# Editing an antibody Fv against a DUF1653 protein

The target is a DUF1653 domain-containing protein from the Patescibacteria group: MKSLEIGAVYRHYKGTKVKVLFEAIQSETKEHLVIYMHLEDGIIWARPKHMFLENIILDGKEIERFEKIEQEILIKPR

The starting Fv, numbered sequentially along each chain: VH: EVQLVQSGAEVKKPGESLKISCKGSGYSFTSRWIGWVRQMPGKGLEWMGIIYPGNSDTRYSPSFQGQVTISADKSITTAYLQWSSLKASDTAMYYCARLRGTILRSAYDLWGQGTLVTVSS VL: DIVMTQTPLSSPVTLGQPASISCRSSQSLELSNEDDYLSWLQQRPGQPPRLLIYEALLQDSGVPDRFSGSGAGTDFTLKISRVEAEDVGVYYCMQSYELPYTFGGGTKVEIK

Computed backbone of the complex, before any changes:
């Protein structure tokens, strides 16, 4: 399984940019979750870690569901 | 081999009861939702309902609520679809199918071969 | 319930030519500018349905590259780039955004 980098910015395959905030464990199922924030609206989401890190097949090419971006896109400080 | 194997075709009369089965193998049966889909002769697909065998959490389409019972026996990795009193309008092909992921926002990635149910007097 | 409308009802196609199938939902299937919860199923004559595309765009494992999905929100398309004889059958879209799951009415692809 690929490693998740807390605090890094990732790009969803449809272009949406997110910042990974935490990992968590769902207390009832023991499923590992990624807690992340959409950079455009600041809303916080969770999804299974294996799903966040998985590769997908798009237009015949295997790519990452969320691709880590080397250039951070920071929310403008106040 | 990962598969869903359904029970054989049934010929029944109106008013009879029926329980058809869908046996899952080659994967963790209790960790995946199993749905039931009806296809009437010459018609499209209709979602009937779904069960999570791990805890028996069961959800029905409003169109089928009270008309059928969906159940599972995790000890033999089998899901069931059951009628207490069949009608001629229950004549159809019935498929079981496994969800790829969680109950919402997923897709059916594995399908049984189907069970043809014929109800006629 | 989310209504799924498929067009055309029938798509006769010459072998080796493309086919395009449309599916429209009565409300958006997109969650937060991420995944779209629409799948495409193929049902060959006498066979159970088979998953081709999930999340509107993503190919299921083992699906030939000639099948592709496109669209977002409420409008979705399945394309077959070059129709082969084995592609004859009925194609359904299905939404999994909310319960009850609902299917489109189906599109029959046939060789003319």
């Amino acid at each position: 399984m690929k490693s998740l980098e807390i605090g890094a910015v990732y790009r969803h395959y449809k272009g949406t940019k997110v910042k990974v905030l935490f990992e968590a464990i769902q207390s009832e199922t023991k499923e590992h979750l990624v807690i992340y924030m959409h950079l455009e609206d600041g809303i916080i989401w969770a999804r299974p870690k294996h799903m966040f890190l998985e590769n997908i097949i798009l237009d015949g090419k295997e790519i990452e569901r969320f691709e880590k971006i080397e250039q951070e896109i920071l929310i403008k400080p106040r | 081999e990962v598969q869903l194997v359904q029970s054989g075709a049934e010929v029944k009369k109106p008013g009879e009861s029926l329980k058809i089965s869908c046996k899952g193998s080659g994967y963790s049966f209790t960790s995946r939702w199993i749905g039931w889909v009806r296809q009437m002769p010459g018609k499209g697909l209709e979602w009937m309902g779904i069960i999570y065998p791990g805890n028996s959490d069961t959800r029905y389409s409003p169109s089928f609520q009270g008309q059928v019972t969906i159940s599972a026996d995790k000890s033999i990795t089998t899901a069931y679809l059951q009628w207490s009193s069949l009608k001629a309008s229950d004549t159809a092909m019935y498929y079981c199918a496994r969800l790829r992921g969680t109950i919402l926002r997923s897709a059916y990635d594995l399908w049984g071969q189907g069970t043809l149910v014929t109800v006629s007097s | 319930d989310i209504v799924m409308t498929q067009t055309p009802l029938s798509s006769p196609v010459t072998l080796g030519q493309p086919a395009s199938i449309s599916c429209r939902s009565s409300q958006s299937l997109e969650l937060s500018n991420e995944d779209d919860y629409l799948s495409w199923l193929q049902q060959r004559p006498g066979q159970p349905p088979r998953l081709l595309i999930y999340e509107a765009l993503l190919q299921d494992s083992g699906v030939p590259d000639r099948f592709s999905g496109s669209g977002a929100g409420t409008d979705f398309t399945l394309k077959i780039s070059r129709v082969e004889a084995e592609d004859v059958g009925v194609y359904y879209c299905m939404q999994s955004y909310e319960l009850p799951y609902t299917f489109g009415g189906g599109t029959k692809v046939e060789i003319k």

All structures and binding effects here are computed predictions, not experimental observations.

## The light-chain loops and H:Arg100

The first variant combines L:E30D and L:L58F (H: and L: mark the binder's heavy and light chains; target residues have no prefix). In CDR-L1, L:Glu30 forms a salt bridge with Lys14, while L:Leu58 in CDR-L2 rests against Tyr13, Ile56 and Leu58. Predicted affinity decreases, so the starting Fv remains the working design. Both new residues keep those partners and L:Asn33 gains a hydrogen bond to Thr16, but L:Gln59 loses its packing against Ile57 and its bond to the Gly60 backbone. The bulkier ring may displace its neighbour, though neither edit is isolated.

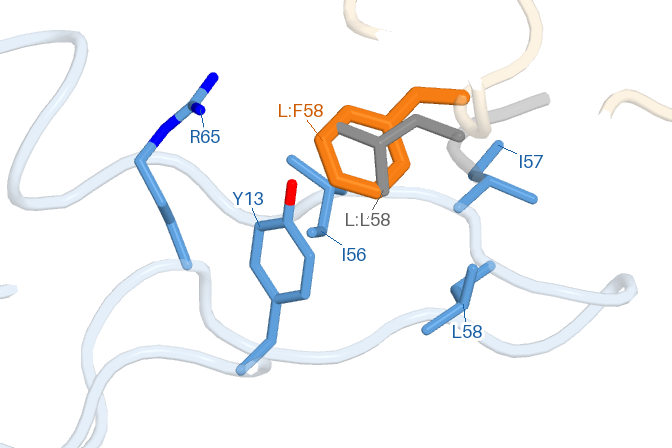
L:L58F beside Tyr13, Ile56, Ile57, Leu58 and Arg65, with the old side chain gray, the new one orange and target residues blue. Each close-up shows one of several predicted models, with close polar atoms joined by dashes; the text counts only contacts that most of the models share.

Next, H:R100N is paired with L:L58M at that same hydrophobic patch. H:Arg100, in CDR-H3, makes a salt bridge with Glu54 but lies near the like charge of Arg65. This variant is inferior by the score. The asparagine only grazes His50, the methionine misses target Leu58, and L:Gln59 loses its hydrogen bonds to Ile57 and Gly60. Both variants replacing L:Leu58 thus disturb L:Gln59, suggesting that leucine fits best, although each carries another edit.

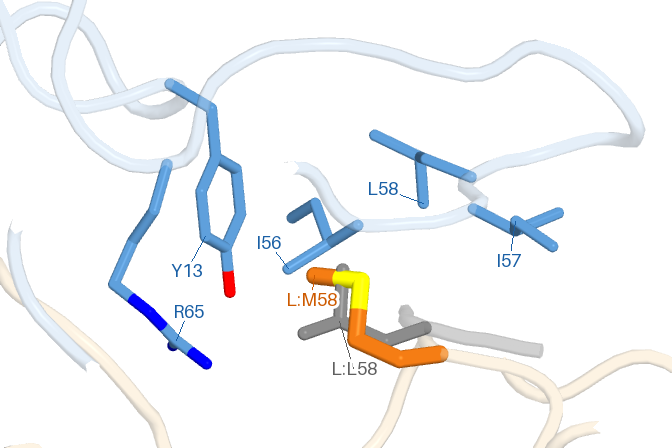
L:L58M with Tyr13, Ile56, Ile57, Leu58 and Arg65.

L:L31Y replaces a CDR-L1 leucine that lies against Trp45. Predicted affinity is about the same, and the leucine stays. Tyrosine also contacts Trp45, whose broad indole ring apparently accepts an aliphatic or an aromatic partner.

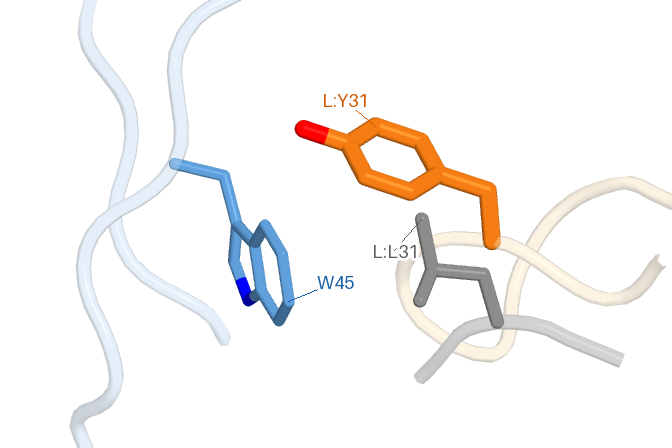
L:L31Y next to Trp45.

H:R100V, made alone, removes the arginine near Glu54 and Arg65. The variant is roughly level with the working design and is set aside. Valine makes no lasting target contact, so the lost attraction and the relieved repulsion may cancel.

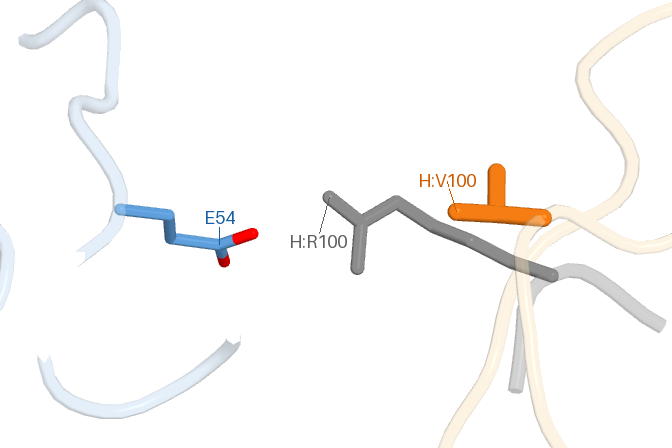
H:R100V shown with Glu54.

## Along CDR-L2

L:D60H changes an aspartate with no persistent target contact. Predicted affinity hardly moves, and the edit is dropped. Histidine finds no partner either, which probably explains the indifference.

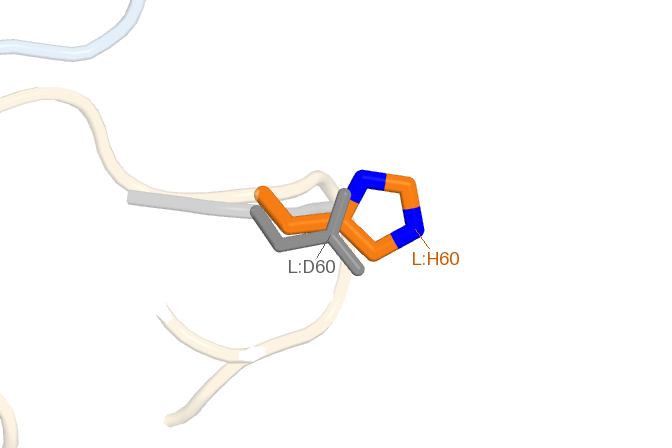
L:D60H, with no target residue near enough to draw.

L:L57I exchanges a leucine that leans on Lys14 for its β-branched isomer. Predicted affinity is lower. Isoleucine contacts Tyr13 instead, and L:Asp35 loses its hydrogen bond to that tyrosine. Branching closer to the backbone may fit this space less well.

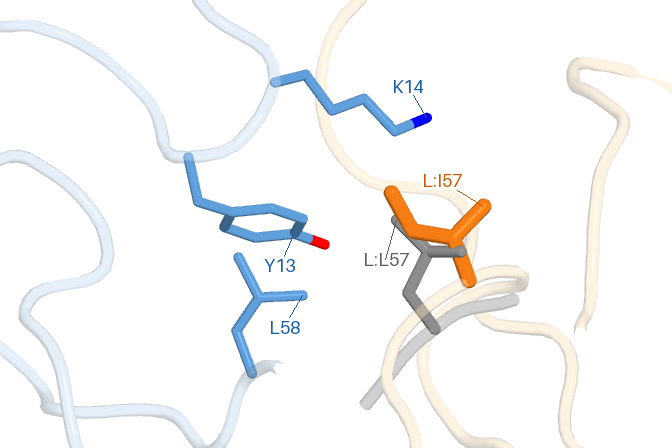
L:L57I among Tyr13, Lys14 and Leu58.

L:L57N gives the same position beside Lys14 a polar amide. Again predicted affinity decreases, so leucine is retained. Asparagine lies against target Leu58, and the bond from L:Asp35 to Tyr13 is again absent. Together, these variants suggest that both leucine's shape and its nonpolar character matter.

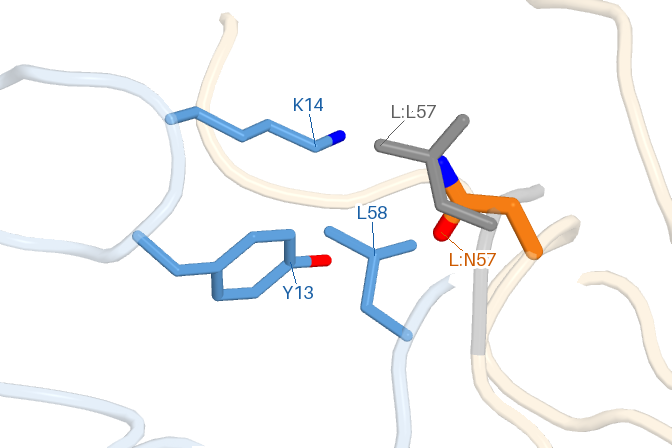
L:L57N among Tyr13, Lys14 and Leu58.

## CDR-H3 near Pro48

H:I103M alters a CDR-H3 isoleucine that has no stable contact with the target. Predicted affinity increases, and this variant becomes the working design. Methionine settles against Pro48, while neighbouring H:Thr102 gains a hydrogen bond to Glu31. The longer, flexible side chain probably reaches a nonpolar surface that isoleucine cannot.

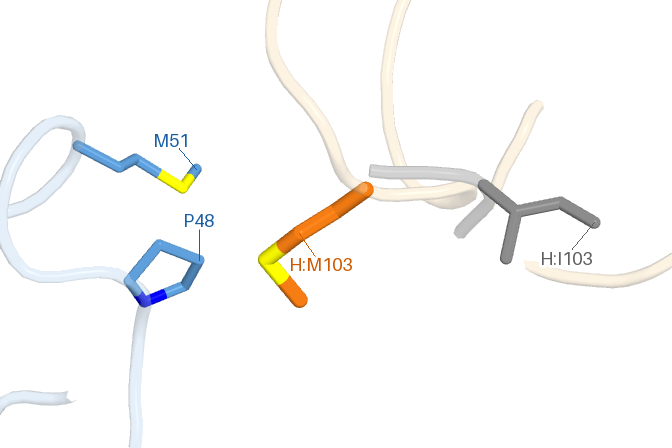
H:I103M near Pro48 and Met51, with the old binder superposed on the new pose.

## Light-chain loops and framework

L:D36P removes a CDR-L1 aspartate that forms a salt bridge with Lys14. Predicted affinity is essentially unchanged, and aspartate stays. Proline only brushes Tyr13 and Lys14; L:Glu34 loses its packing against His12, and L:Asp35 its bond to Tyr13. The contacts do not explain why this costs so little, but they cast doubt on the Tyr13 bond as the cause of the L:Leu57 results.

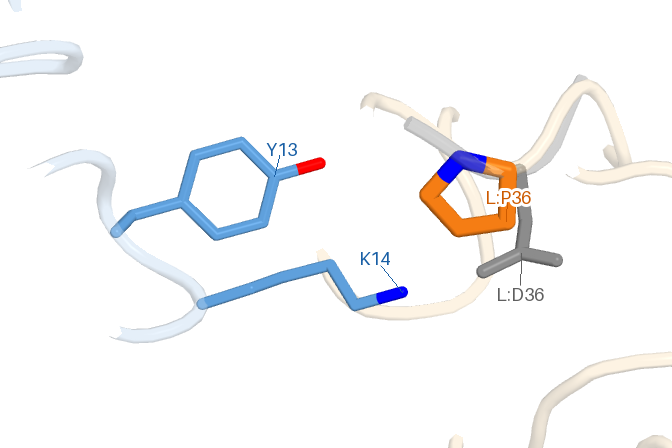
L:D36P beside Tyr13 and Lys14.

L:Y54D replaces a framework tyrosine in marginal contact with Ile56 and Arg65. The result is inferior by the score and is discarded. Aspartate holds no target contact, even with Arg65, and the bond from L:Asp35 to Tyr13 disappears. The ring may support the nearby loops, or another charge beside L:Glu55 may be unfavorable.

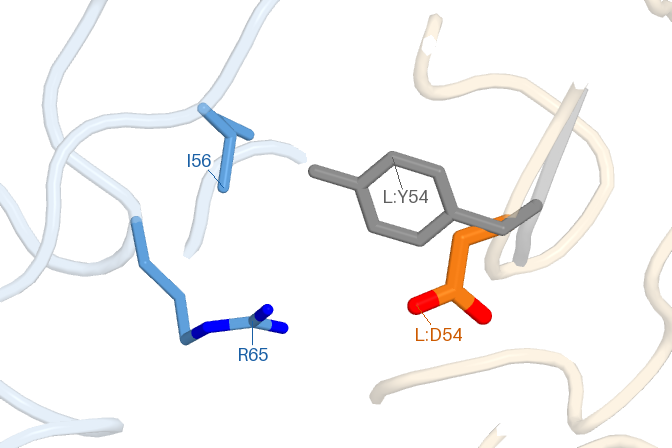
L:Y54D with Ile56 and Arg65.

L:S32E lengthens and charges a CDR-L1 residue that touches Trp45. Predicted affinity stays about level, so serine remains. Glutamate keeps the Trp45 contact, while L:Glu34 no longer rests on His12. The added charge finds no salt bridge and so presumably contributes little.

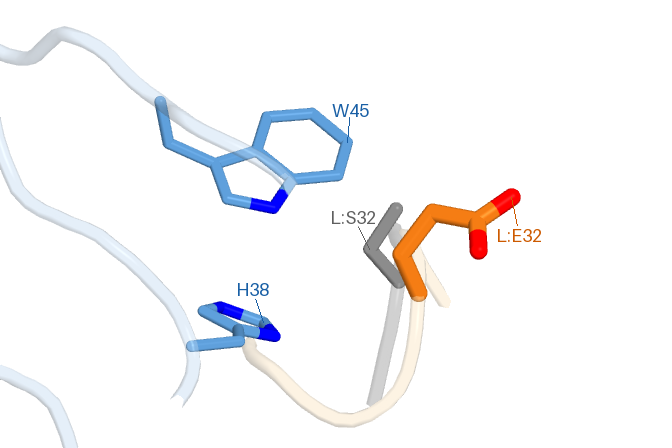
L:S32E near His38 and Trp45.

L:E30D now returns alongside L:Y101W in CDR-L3. In the working design, L:Glu30 only skims Lys14 and L:Tyr101 has no sustained target contact. Predicted affinity is higher, and both edits are carried forward. Neither new residue engages the target steadily, and L:Asp35 loses its bond to Tyr13, so the contacts leave the gain unexplained. Neither edit can be credited alone.

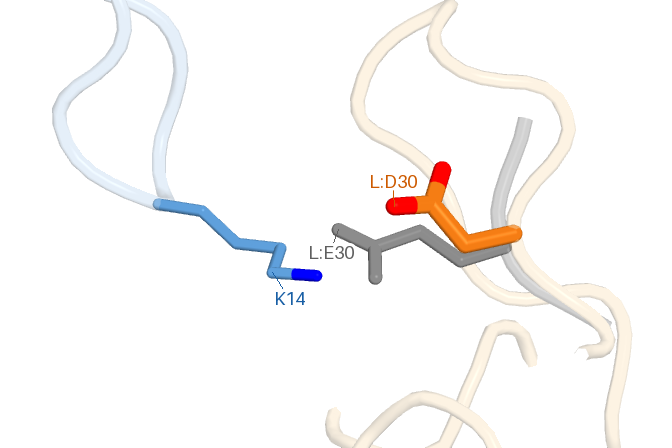
L:E30D shown with Lys14.

## CDR-H3 near Glu54 and Glu31

H:G101Y puts a large side chain where glycine makes no consistent target contact. This variant is superior by the score and becomes the working design. Tyrosine lies against Met51 and Glu54 and hydrogen-bonds to Glu54 and Arg65, while H:Arg100 loses both its salt bridge and its proximity to Arg65. A neutral hydroxyl can donate and accept hydrogen bonds, which likely suits this pair of opposite charges, and the ring adds packing.

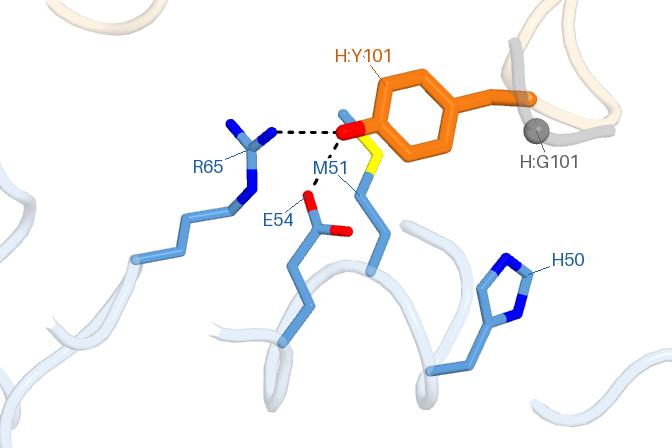
H:G101Y among His50, Met51, Glu54 and Arg65.

H:T102S removes a methyl group from the threonine that both touches and hydrogen-bonds to Glu31. Little changes in predicted affinity, and threonine is kept. Serine preserves the bond without the packing, and the L:Ser32 backbone gains a bond to His38. The methyl group appears dispensable.

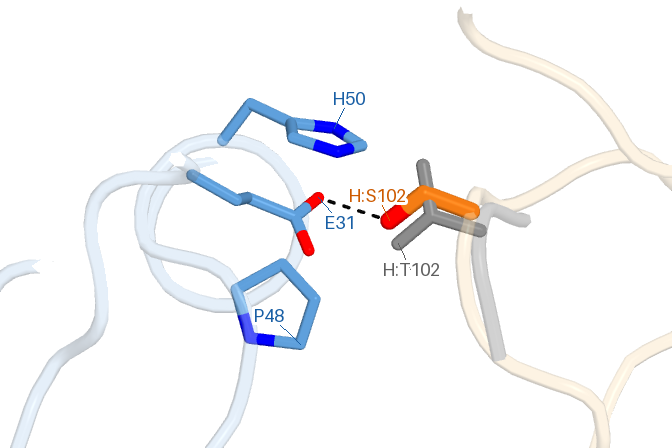
H:T102S with Glu31, Pro48 and His50.

## Polar contacts of CDR-L2 and CDR-L1

L:Q59R changes the CDR-L2 glutamine that pairs backbone to backbone with Ile57, rests against it and hydrogen-bonds to the Gly60 backbone. Predicted affinity decreases, and glutamine stays. Arginine maintains the Ile57 contacts but loses Gly60, suggesting that the shorter amide is better placed for that bond.

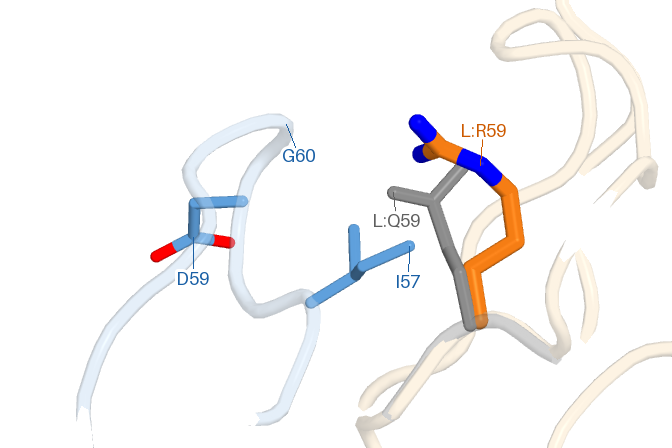
L:Q59R beside Ile57, Asp59 and Gly60.

L:S32T adds a methyl group to the serine that now bonds to His38 and touches Trp45. The variant is comparable by the score and is not adopted. Threonine keeps only the Trp45 contact, so the His38 bond seems to matter little at this position.

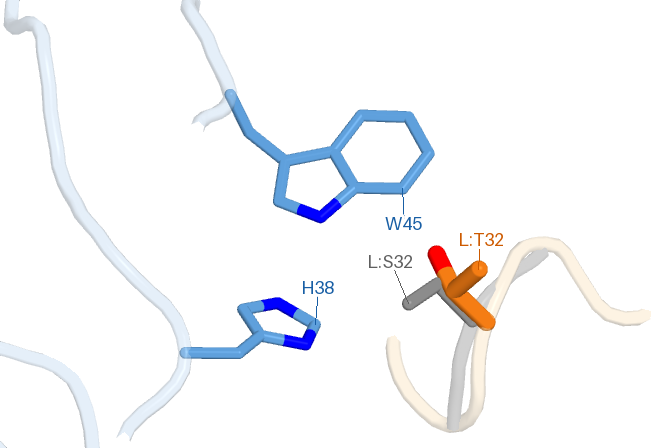
L:S32T near His38 and Trp45.

L:D35E extends the CDR-L1 aspartate that hydrogen-bonds to His12 and forms salt bridges with Arg47 and Arg65. Predicted affinity increases, and the edit is kept. Glutamate preserves these interactions and adds packing against His12 and Tyr13. Next door, L:Glu34 gains contact with Trp45 but gives up His12 and its backbone bond to Lys14. The extra methylene plausibly fills space while keeping the carboxylate within reach of both arginines.

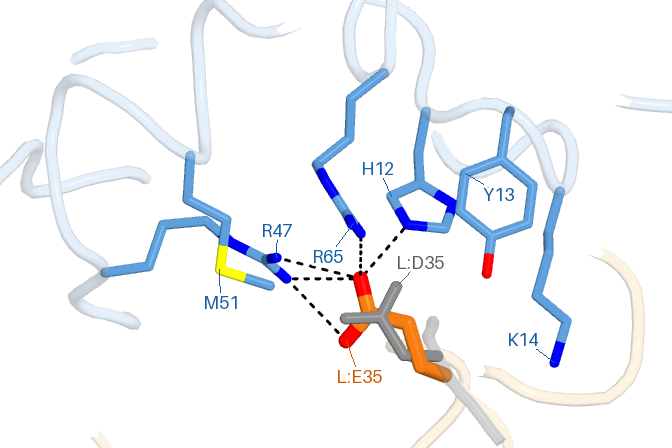
L:D35E among His12, Tyr13, Lys14, Arg47, Met51 and Arg65.

## The whole interface

The best design carries H:G101Y, H:I103M, L:E30D, L:D35E and L:Y101W. Its predicted affinity is far higher than that of the starting Fv, and its interface is modelled with confidence.

Its sequence: VH: EVQLVQSGAEVKKPGESLKISCKGSGYSFTSRWIGWVRQMPGKGLEWMGIIYPGNSDTRYSPSFQGQVTISADKSITTAYLQWSSLKASDTAMYYCARLRYTMLRSAYDLWGQGTLVTVSS VL: DIVMTQTPLSSPVTLGQPASISCRSSQSLDLSNEEDYLSWLQQRPGQPPRLLIYEALLQDSGVPDRFSGSGAGTDFTLKISRVEAEDVGVYYCMQSYELPWTFGGGTKVEIK

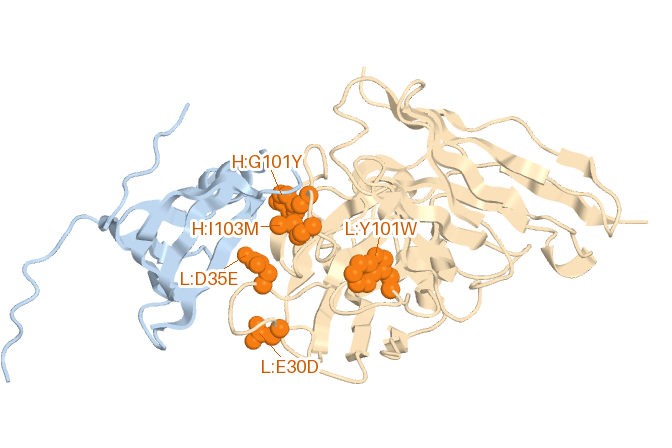
The final complex, with the target pale blue, the binder pale orange and side chains that differ from the start as orange spheres.

The predictions favor acidic light-chain residues facing the target's basic ones. L:Glu35 bridges Arg47 and Arg65, where glutamate outperforms aspartate. L:Glu34 engages Tyr36, His38 and Arg47, and L:Glu55 engages Tyr13 and Arg65, though neither is tested by an edit. L:Asp30 and L:Asp36 both pair with Lys14 in the final model, but the L:Asp36 bridge appears expendable. L:Trp101 is supported only in combination with L:Asp30.

In CDR-H3, the models favor side chains that reach the target: tyrosine at H:101 for Met51, Glu54 and Arg65, and methionine at H:103 for Pro48 and Met51. Between them, either threonine or serine supplies a hydrogen bond to Glu31.

Around CDR-L2, they favor keeping L:Tyr54, L:Leu57, L:Gln59 and probably L:Leu58, with both leucines contacting target Leu58 in the final model. The changes to avoid are an acid at L:54, a β-branched or polar residue at L:57, arginine at L:59 and, less certainly, larger or longer side chains at L:58. By contrast, the single edits tried at L:31, L:32, L:60 and H:100 are tolerated but bring no predicted gain.